The target is a Cupin 2 conserved barrel domain protein from Actinomycetes.

Target sequence: MLIVAKEADLRIGTGRTVRFEGEGYGSGISYFHVENEPGQGPDAHVHPYSETWVVLAGTAHMRTADGETLAHAGDVVVVGPDTAHAFRAAGTETLRMMCIHASPRIQQEFLADDESERLAVAF

Starting minibinder sequence: GIEDYAEALERAREVAAELARLARTSARRRRGVRAFIEVARASFEGGLPFDLDSVYQQLNEPSPEFYRLLDELEALLKFLGAERYREIVEILR

A model of the two together, with the target as the first chain:
Amino acid sequence: MLIVAKEADLRIGTGRTVRFEGEGYGSGISYFHVENEPGQGPDAHVHPYSETWVVLAGTAHMRTADGETLAHAGDVVVVGPDTAHAFRAAGTETLRMMCIHASPRIQQEFLADDESERLAVAF
Amino acid sequence: GIEDYAEALERAREVAAELARLARTSARRRRGVRAFIEVARASFEGGLPFDLDSVYQQLNEPSPEFYRLLDELEALLKFLGAERYREIVEILR
Repeated sequence: MLIVAKEADLRIGTGRTVRFEGEGYGSGISYFHVENEPGQGPDAHVHPYSETWVVLAGTAHMRTADGETLAHAGDVVVVGPDTAHAFRAAGTETLRMMCIHASPRIQQEFLADDESERLAVAF
Repeated sequence: GIEDYAEALERAREVAAELARLARTSARRRRGVRAFIEVARASFEGGLPFDLDSVYQQLNEPSPEFYRLLDELEALLKFLGAERYREIVEILR
């Protein structure tokens, strides 16, 4: 079986974010493809599975409960299950990144603001 | 024109009220609304781009209608400008 999904059909709303949930396509993964301007990114959250980030352009500033790093184009970063994390586009360039979820369905549990600050994962 | 502005303002109030109503019983939707408010504030007060990608990246909402209302409100606020955004986002609170 071969399925082709068009980017336009996966794009959320009128923005640049693509969301793919593999369950509808017989795939074992899901992902976001993001194009974030400096300072943009999600609040701190966890997944019950690992997430793999592949930086395609720009720089990601990543904060997790297990460490903090900058990731540049070409870098691959893995966070394990139940690890609190958040990221922001850093520098002056647009961040382009694949955020790959080891699950056919996206599952995100967001942290309360005080918990995010306590774990040093808030931006 | 001025009639277009008045119509946009009335529509923005309606959309904001509907979003607030839909979010009243859903923690996920309330997070989306709060994220929307912060994106609007950062744009109109901080000069950052007004787009909803950071909201989409933290809102896994099954309802296409909720996303469509967010998109519509974004477009309306961009049209109405800084003078009216505070009134409209207060409806969301």

All structures and binding changes described here are computational predictions, not experimental observations.

## Design 1: D71→H

Binder D71, in helix 4, rests against target G13 and T14. In the computational screen, D71→H is predicted to weaken binding relative to the starting design, which remains the parent. The variant has no reliable pose, but an imidazole may fit this target loop less well than a small carboxylate.

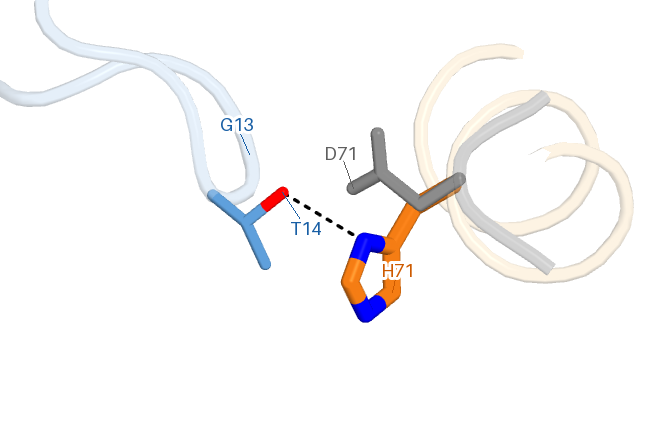
D71→H beside target G13 and T14, with the old side chain gray, the new one orange and target residues blue. These views use one predicted model apiece and draw its polar contacts as dashes; the text goes by what most predictions agree on, which may be fewer bonds.

## Design 2: D51→Y, S54→Y, Q57→Y

Binder loop residue D51 forms a salt bridge with target R16. In helix 3, S54 grazes target G41, while Q57 hydrogen-bonds to target T17 and N36 and contacts V34. With tyrosine at all three positions, the binder is expected to rank far below the parent. It cannot be placed confidently; crowding by the rings is plausible, although no single mutation can be blamed.

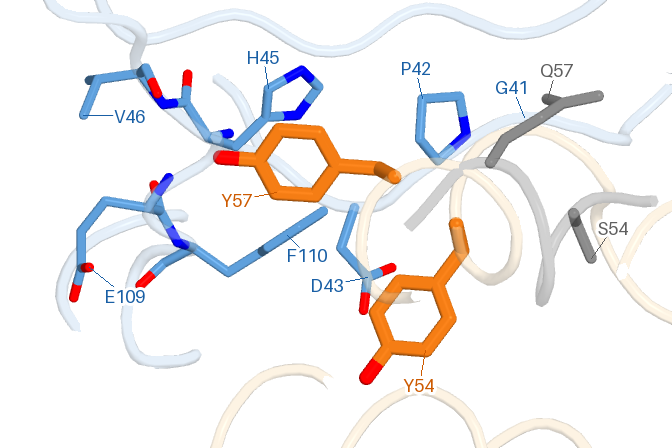
Q57→Y and S54→Y overlaid on the parent's pose, near target G41, P42, D43 and F110.

## Design 3: D51→T

Here only the binder aspartate that pairs with target R16 changes. According to the prediction, the D51→T variant binds better than the parent, and it becomes the new parent. T51 hydrogen-bonds to target Q40 through both side chain and backbone, and binder S54 settles against target G41. The small hydroxyl side chain appears to anchor the loop better than the salt bridge does.

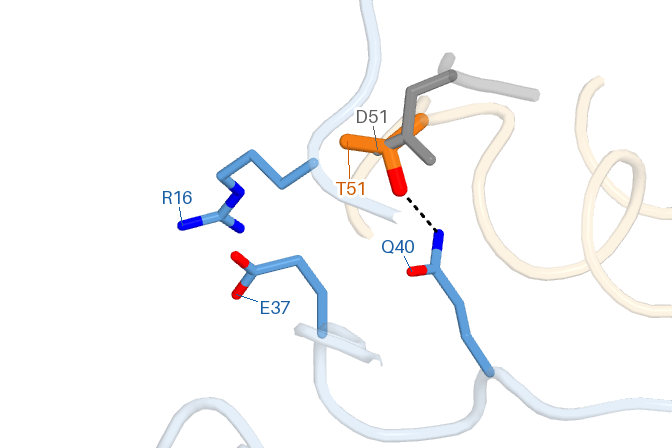
D51→T with target R16, E37 and Q40.

## Design 4: R34→H, T51→L, Q58→R

Binder R34, in helix 2, forms salt bridges with target D43 and D113, and T51 bonds to target Q40. Q58, in helix 3, lies against target P42, D43 and F110 and hydrogen-bonds to the D43 backbone. Modeled together, the three mutations appear to impair binding severely. No dependable pose emerges. Leucine's lack of a hydroxyl may contribute, but the effects cannot be separated.

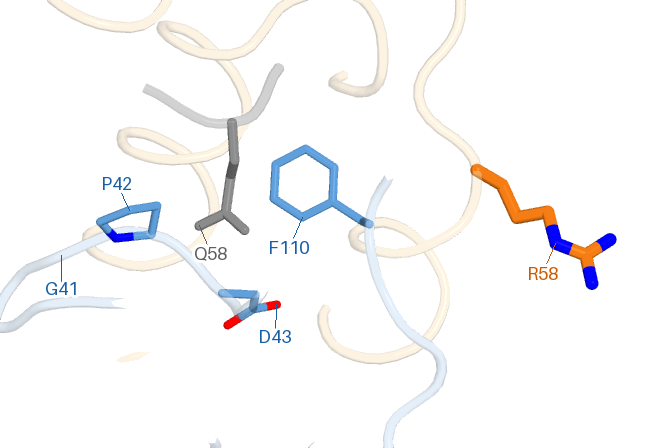
Q58→R overlaid on the parent's pose, near target G41, P42, D43 and F110.

## Design 5: Q57→A

Binder Q57 hydrogen-bonds to target T17 and N36, contacts V34, and reaches Q108 through its own backbone. The screen predicts that Q57→A greatly weakens binding. The complex is no longer modeled with confidence, suggesting that the glutamine amide and the carbons supporting it form a central anchor that a methyl group cannot replace.

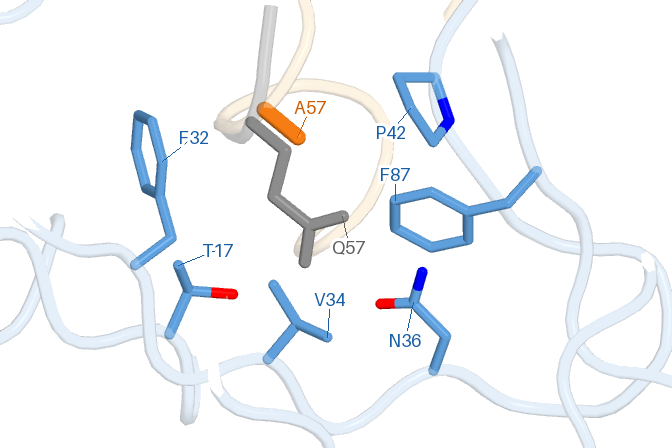
Q57→A among target T17, V34, N36 and F87.

## Design 6: P49→Q, D53→L, Y67→W

Binder loop residue P49 touches target E37. D53, in helix 3, contacts target G15 and hydrogen-bonds to the R16 and T17 backbone and the T17 side chain. Y67, in helix 4, meets target I12 and bonds to R19. With these mutations, predicted binding falls far below the parent's, and the pose is uncertain. Leucine cannot reproduce the aspartate's hydrogen bonds, which is one possible cause.

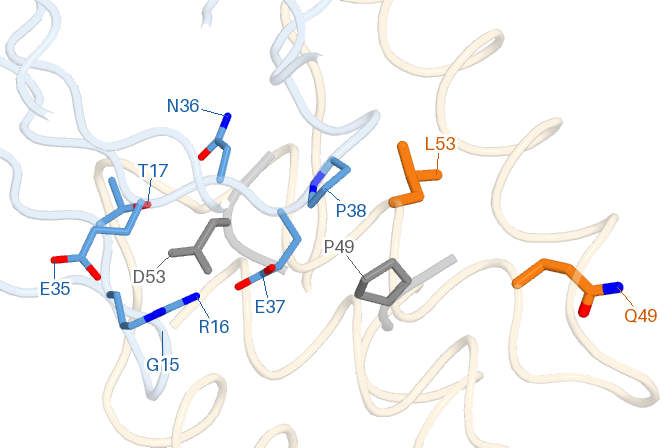
D53→L and P49→Q overlaid on the parent's pose, near target G15, R16, T17 and E37.

## Design 7: Q58→W

Binder Q58 combines packing against target P42, D43 and F110 with a hydrogen bond to the D43 backbone. According to the prediction, the Q58→W variant binds worse than the parent. Tryptophan keeps P42 and F110 but loses D43, while binder Y56 and Q57 lose contacts with target T17 and Q108, respectively. A compact amide probably suits this site better than a large ring.

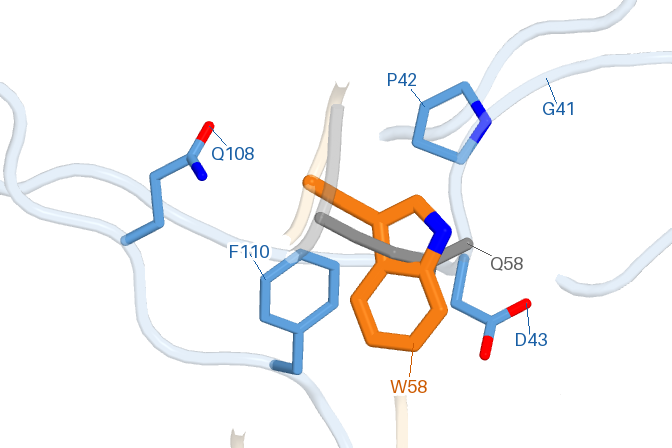
Q58→W with target P42, D43, Q108 and F110.

## Design 8: Y56→H

Binder Y56, in helix 3, lies across target I12, G15 and T17. When Y56→H is modeled, binding appears essentially unaffected, and the parent keeps tyrosine. Histidine touches only target I12, so the other two contacts may contribute little.

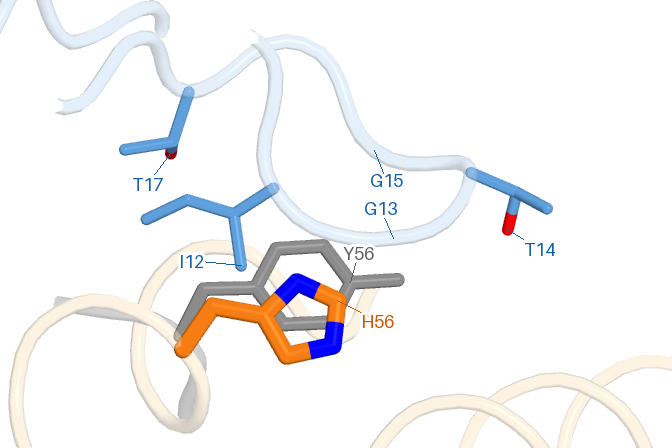
Y56→H with target I12, G15 and T17.

## Design 9: Y67→V

Binder Y67 contacts target I12 and hydrogen-bonds to R19. In the screen, Y67→V is predicted to strengthen binding substantially, and it is carried forward. Valine keeps the I12 contact and gives up the hydrogen bond. Binder loop residue N60 now bonds through its backbone to target R19, and also bonds to the backbone and side chain of target Q108. The smaller hydrophobic residue may let this loop seat more closely.

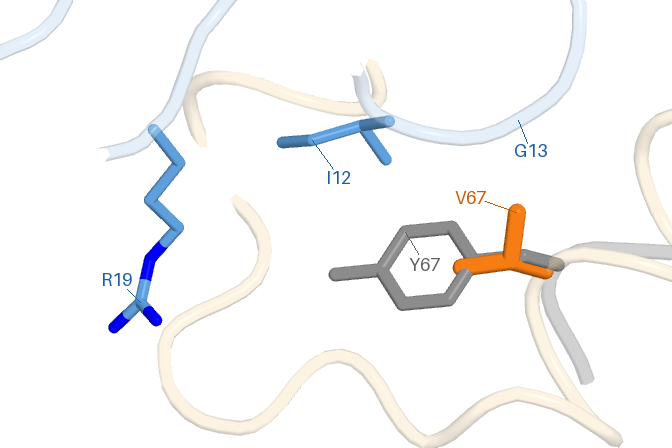
Y67→V with target I12, G13 and R19.

## Design 10: R31→W

Binder R31, in helix 2, forms a salt bridge with target D43, leans on F110 and hydrogen-bonds to the L111 backbone. With R31→W, the binder is expected to rank below the parent. Tryptophan contacts target F110 and L111 but makes neither polar interaction. This partly charged patch may prefer a flexible, polar side chain.

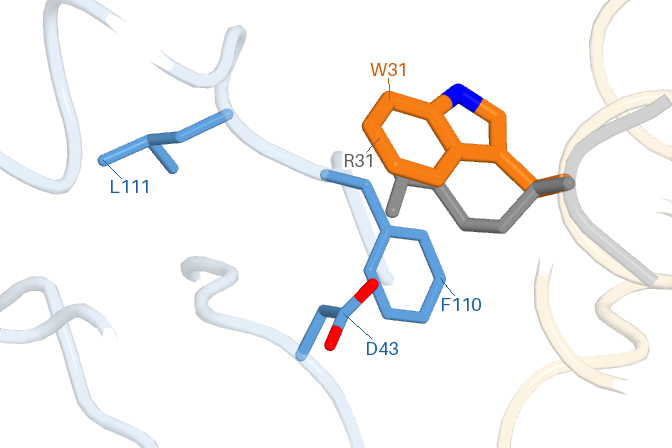
R31→W with target D43, F110 and L111.

## Design 11: S54→N

Binder S54 sits directly against target G41. The prediction is that the S54→N variant binds far worse than the parent. Asparagine keeps this contact and adds a hydrogen bond to the G41 backbone. Binder D53 gains contacts with target G15 and R16, while binder P49 loses its backbone bond to target Q40. These changes do not readily explain so large a loss; space here may be limited.

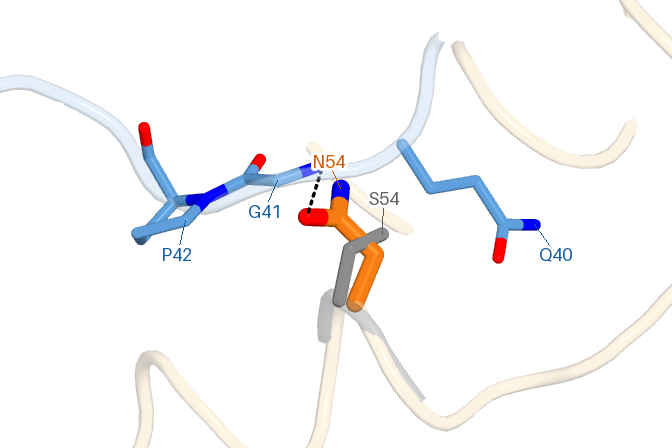
S54→N with target Q40, G41 and P42.

## Design 12: S54→R, Q57→W, N60→F

In the parent, S54 touches target G41, Q57 engages target T17, V34, N36 and Q108, and N60 bonds to target R19 and Q108. In the model, the three substitutions together appear to impair binding sharply. No trustworthy arrangement is found, perhaps because bulky side chains replace three smaller hydrogen-bonding ones at once.

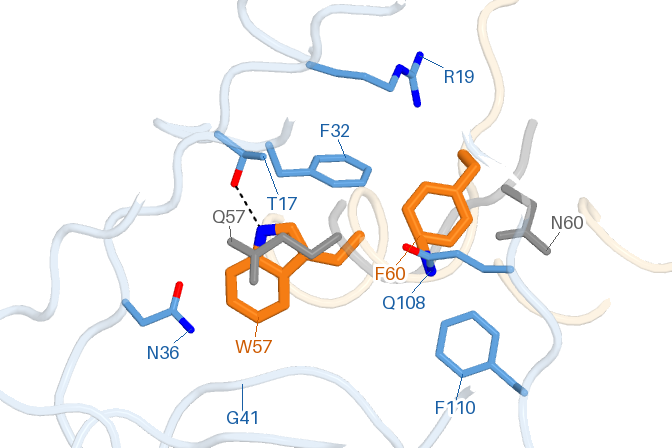
Q57→W and N60→F near target T17, R19, N36 and Q108.

## Design 13: P49→Y, T51→Q, S54→Q

Binder P49 contacts target E37, both P49 and T51 hydrogen-bond to target Q40, and S54 meets target G41. The screen predicts much weaker binding for this combination, and its contacts cannot be assigned reliably. All three side chains grow, which could push the binder away from this target loop.

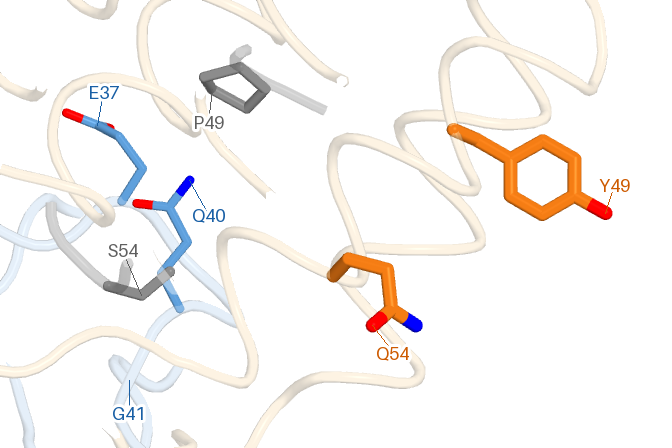
P49→Y and S54→Q overlaid on the parent's pose, near target E37, Q40 and G41.

## Design 14: R28→S, Q58→N, N60→D

Binder R28, in helix 2, forms a salt bridge with target E109. Q58 contacts target P42, D43 and F110, and N60 bonds to target R19 and Q108. With these mutations, the binder is predicted to rank above the parent, and all three are carried forward.

S28 makes no stable target contact. N58 keeps target P42 and the D43 backbone bond but loses F110, and D60 retains only its backbone bond to target R19. Binder T51 and S54 gain hydrogen bonds to target Q40 and G41, respectively, while binder R31 trades its salt bridge with target D43 for packing. Better seating along the target's Q40 loop may explain the gain, which cannot be assigned to one mutation.

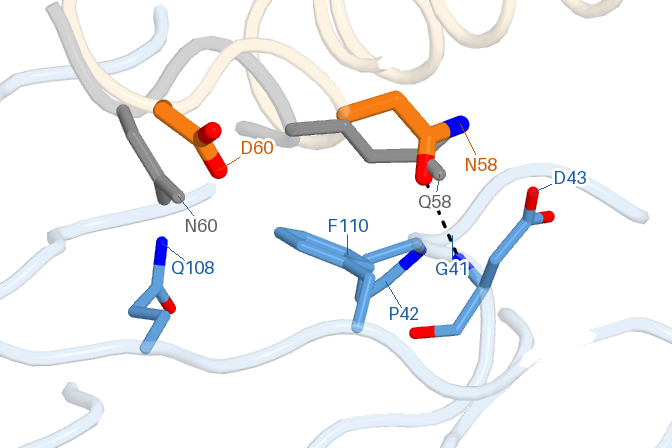
Q58→N and N60→D with target P42, D43, Q108 and F110.

## Design 15: S54→H, P62→G, V67→L

Binder S54 now touches target Q40 and bonds to the G41 backbone. Binder loop residue P62 rests on target I12 and R19, and V67 also meets I12. According to the prediction, this variant binds far worse than the parent. Its placement is unresolved; added bulk at positions 54 and 67 or a looser loop could each contribute.

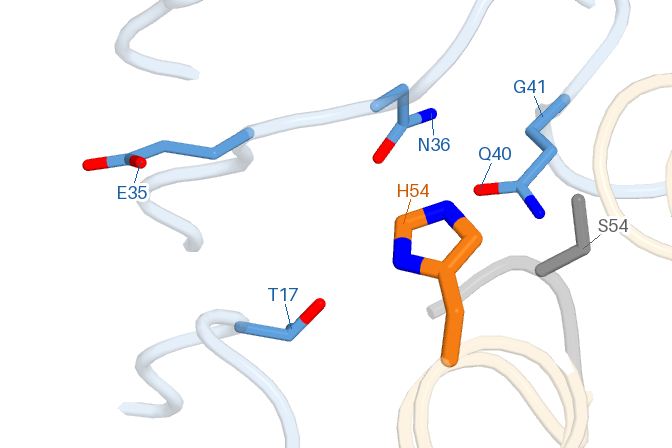
S54→H overlaid on the parent's pose, near target N36, Q40 and G41.

## Design 16: Y56→F, Q57→W, D71→T

Binder Y56 and D71 both hydrogen-bond to the target T14 backbone, and Q57 bonds to target T17 and N36. The modeled triple mutation appears to impair binding greatly. W57 contacts target F32, V34, P42, F87 and C99, F56 meets target I12 and G13, and T71 touches target T14. The hydrogen bonds at all three positions disappear, as do those from binder T51 and S54. Hydrophobic packing apparently does not compensate for this polar network.

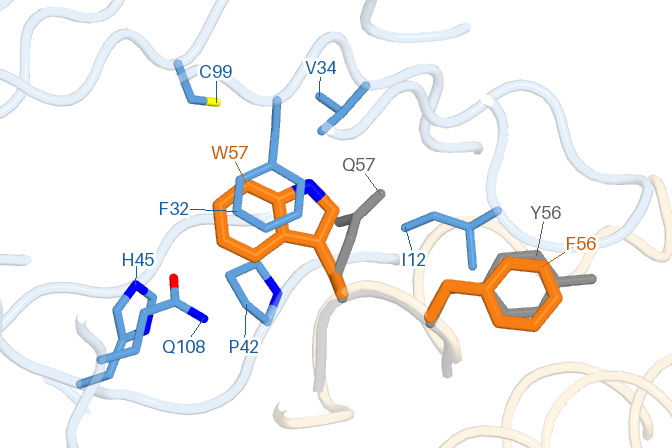
Q57→W and Y56→F with target I12, F32, V34, P42 and C99.

## Design 17: R34→E

Binder R34 pairs with target D43 and D113. In the screen, the charge reversal R34→E is predicted to leave binding about the same, and it is not retained. Glutamate has no persistent target contact, while binder N58 gains a hydrogen bond to target D43. The salt bridges may be dispensable, or their loss may be offset nearby.

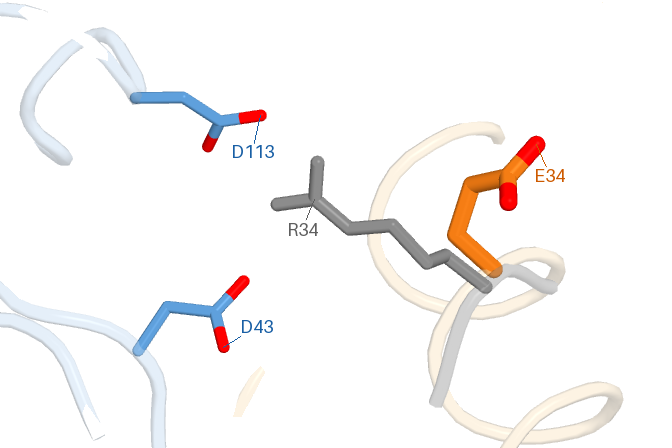
R34→E with target D43 and D113.

## Design 18: D60→Q

Binder D60 reaches target R19 through its backbone. With D60→Q, the binder is expected to rank alongside the parent, which stays unchanged. Glutamine bonds to the target Q108 backbone instead. Binder D53 gains a salt bridge with target R16, and T51 loses its backbone bond to target Q40, so gains and losses may cancel.

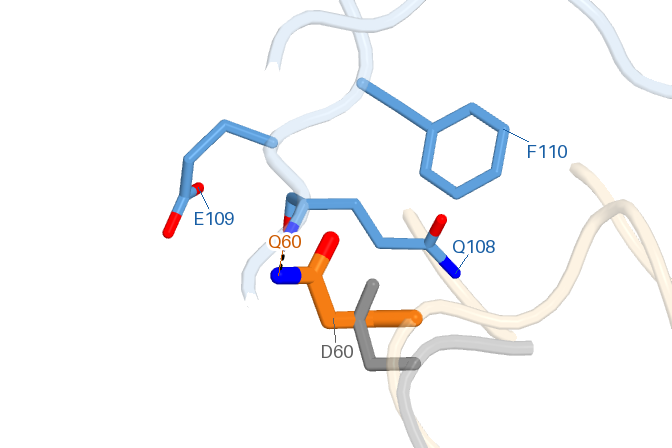
D60→Q with target Q108, E109 and F110.

## Design 19: G32→I

Binder G32, in helix 2, has no consistent target contact. According to the prediction, the G32→I variant binds worse than the parent. Isoleucine likewise stays off the target, and binder P62 loses its contact with target I12. The contacts offer no direct explanation, although the added bulk may disturb the binder's own packing.

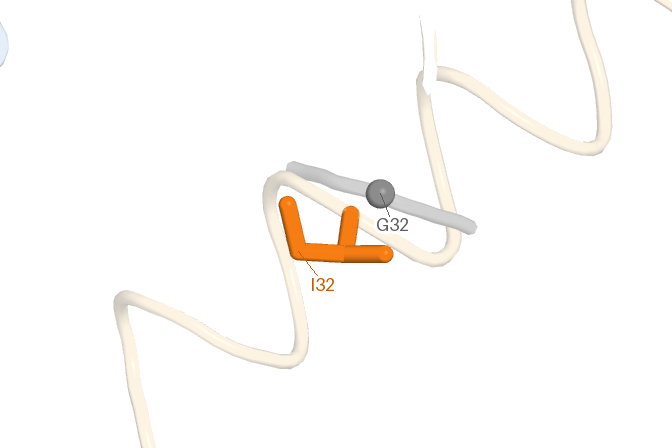
G32→I, with no target residue close enough to be drawn.

## Best design and target preferences

Design 14 is the best overall, with far better predicted binding than the start and a confidently modeled interface. It carries R28→S, D51→T, Q58→N, N60→D and Y67→V.

Final sequence: GIEDYAEALERAREVAAELARLARTSASRRRGVRAFIEVARASFEGGLPFTLDSVYQNLDEPSPEFVRLLDELEALLKFLGAERYREIVEILR

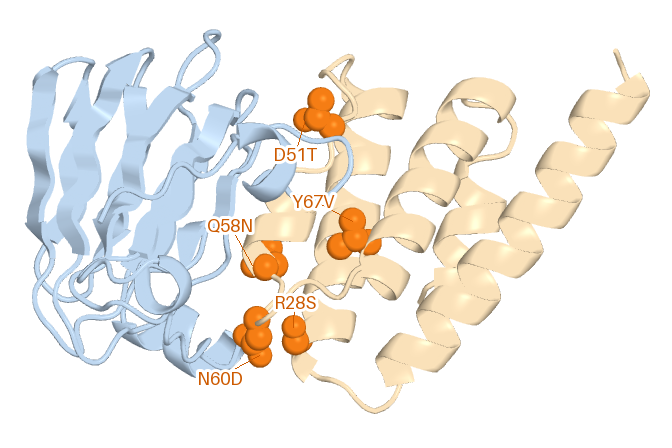
The final complex, with the target pale blue, the binder pale orange and side chains that differ from the start as orange spheres.

The predictions favor a binder that meets the target's loops with compact hydrogen-bonding side chains. Binder Q57, which bonds to target T17 and N36, is the clearest anchor. Around it, they favor threonine at 51 for target Q40, serine at 54 against target G41, and an amide at 58 for the target D43 backbone. Binder D53 bonds to target R16 and T17, although it is never mutated alone.

Along target I12 to G15, the preferred binder residues are a small hydrophobic valine at 67, aspartate at 71, and tyrosine or histidine at 56. Arginine is favored over tryptophan at binder position 31, beside target D43 and F110, whereas positions 34 and 60 each tolerate a change of charge.

The predictions argue against enlarging binder S54 or G32, truncating Q57, or exchanging the hydrogen bonds of helix 3 for bulky aromatic packing.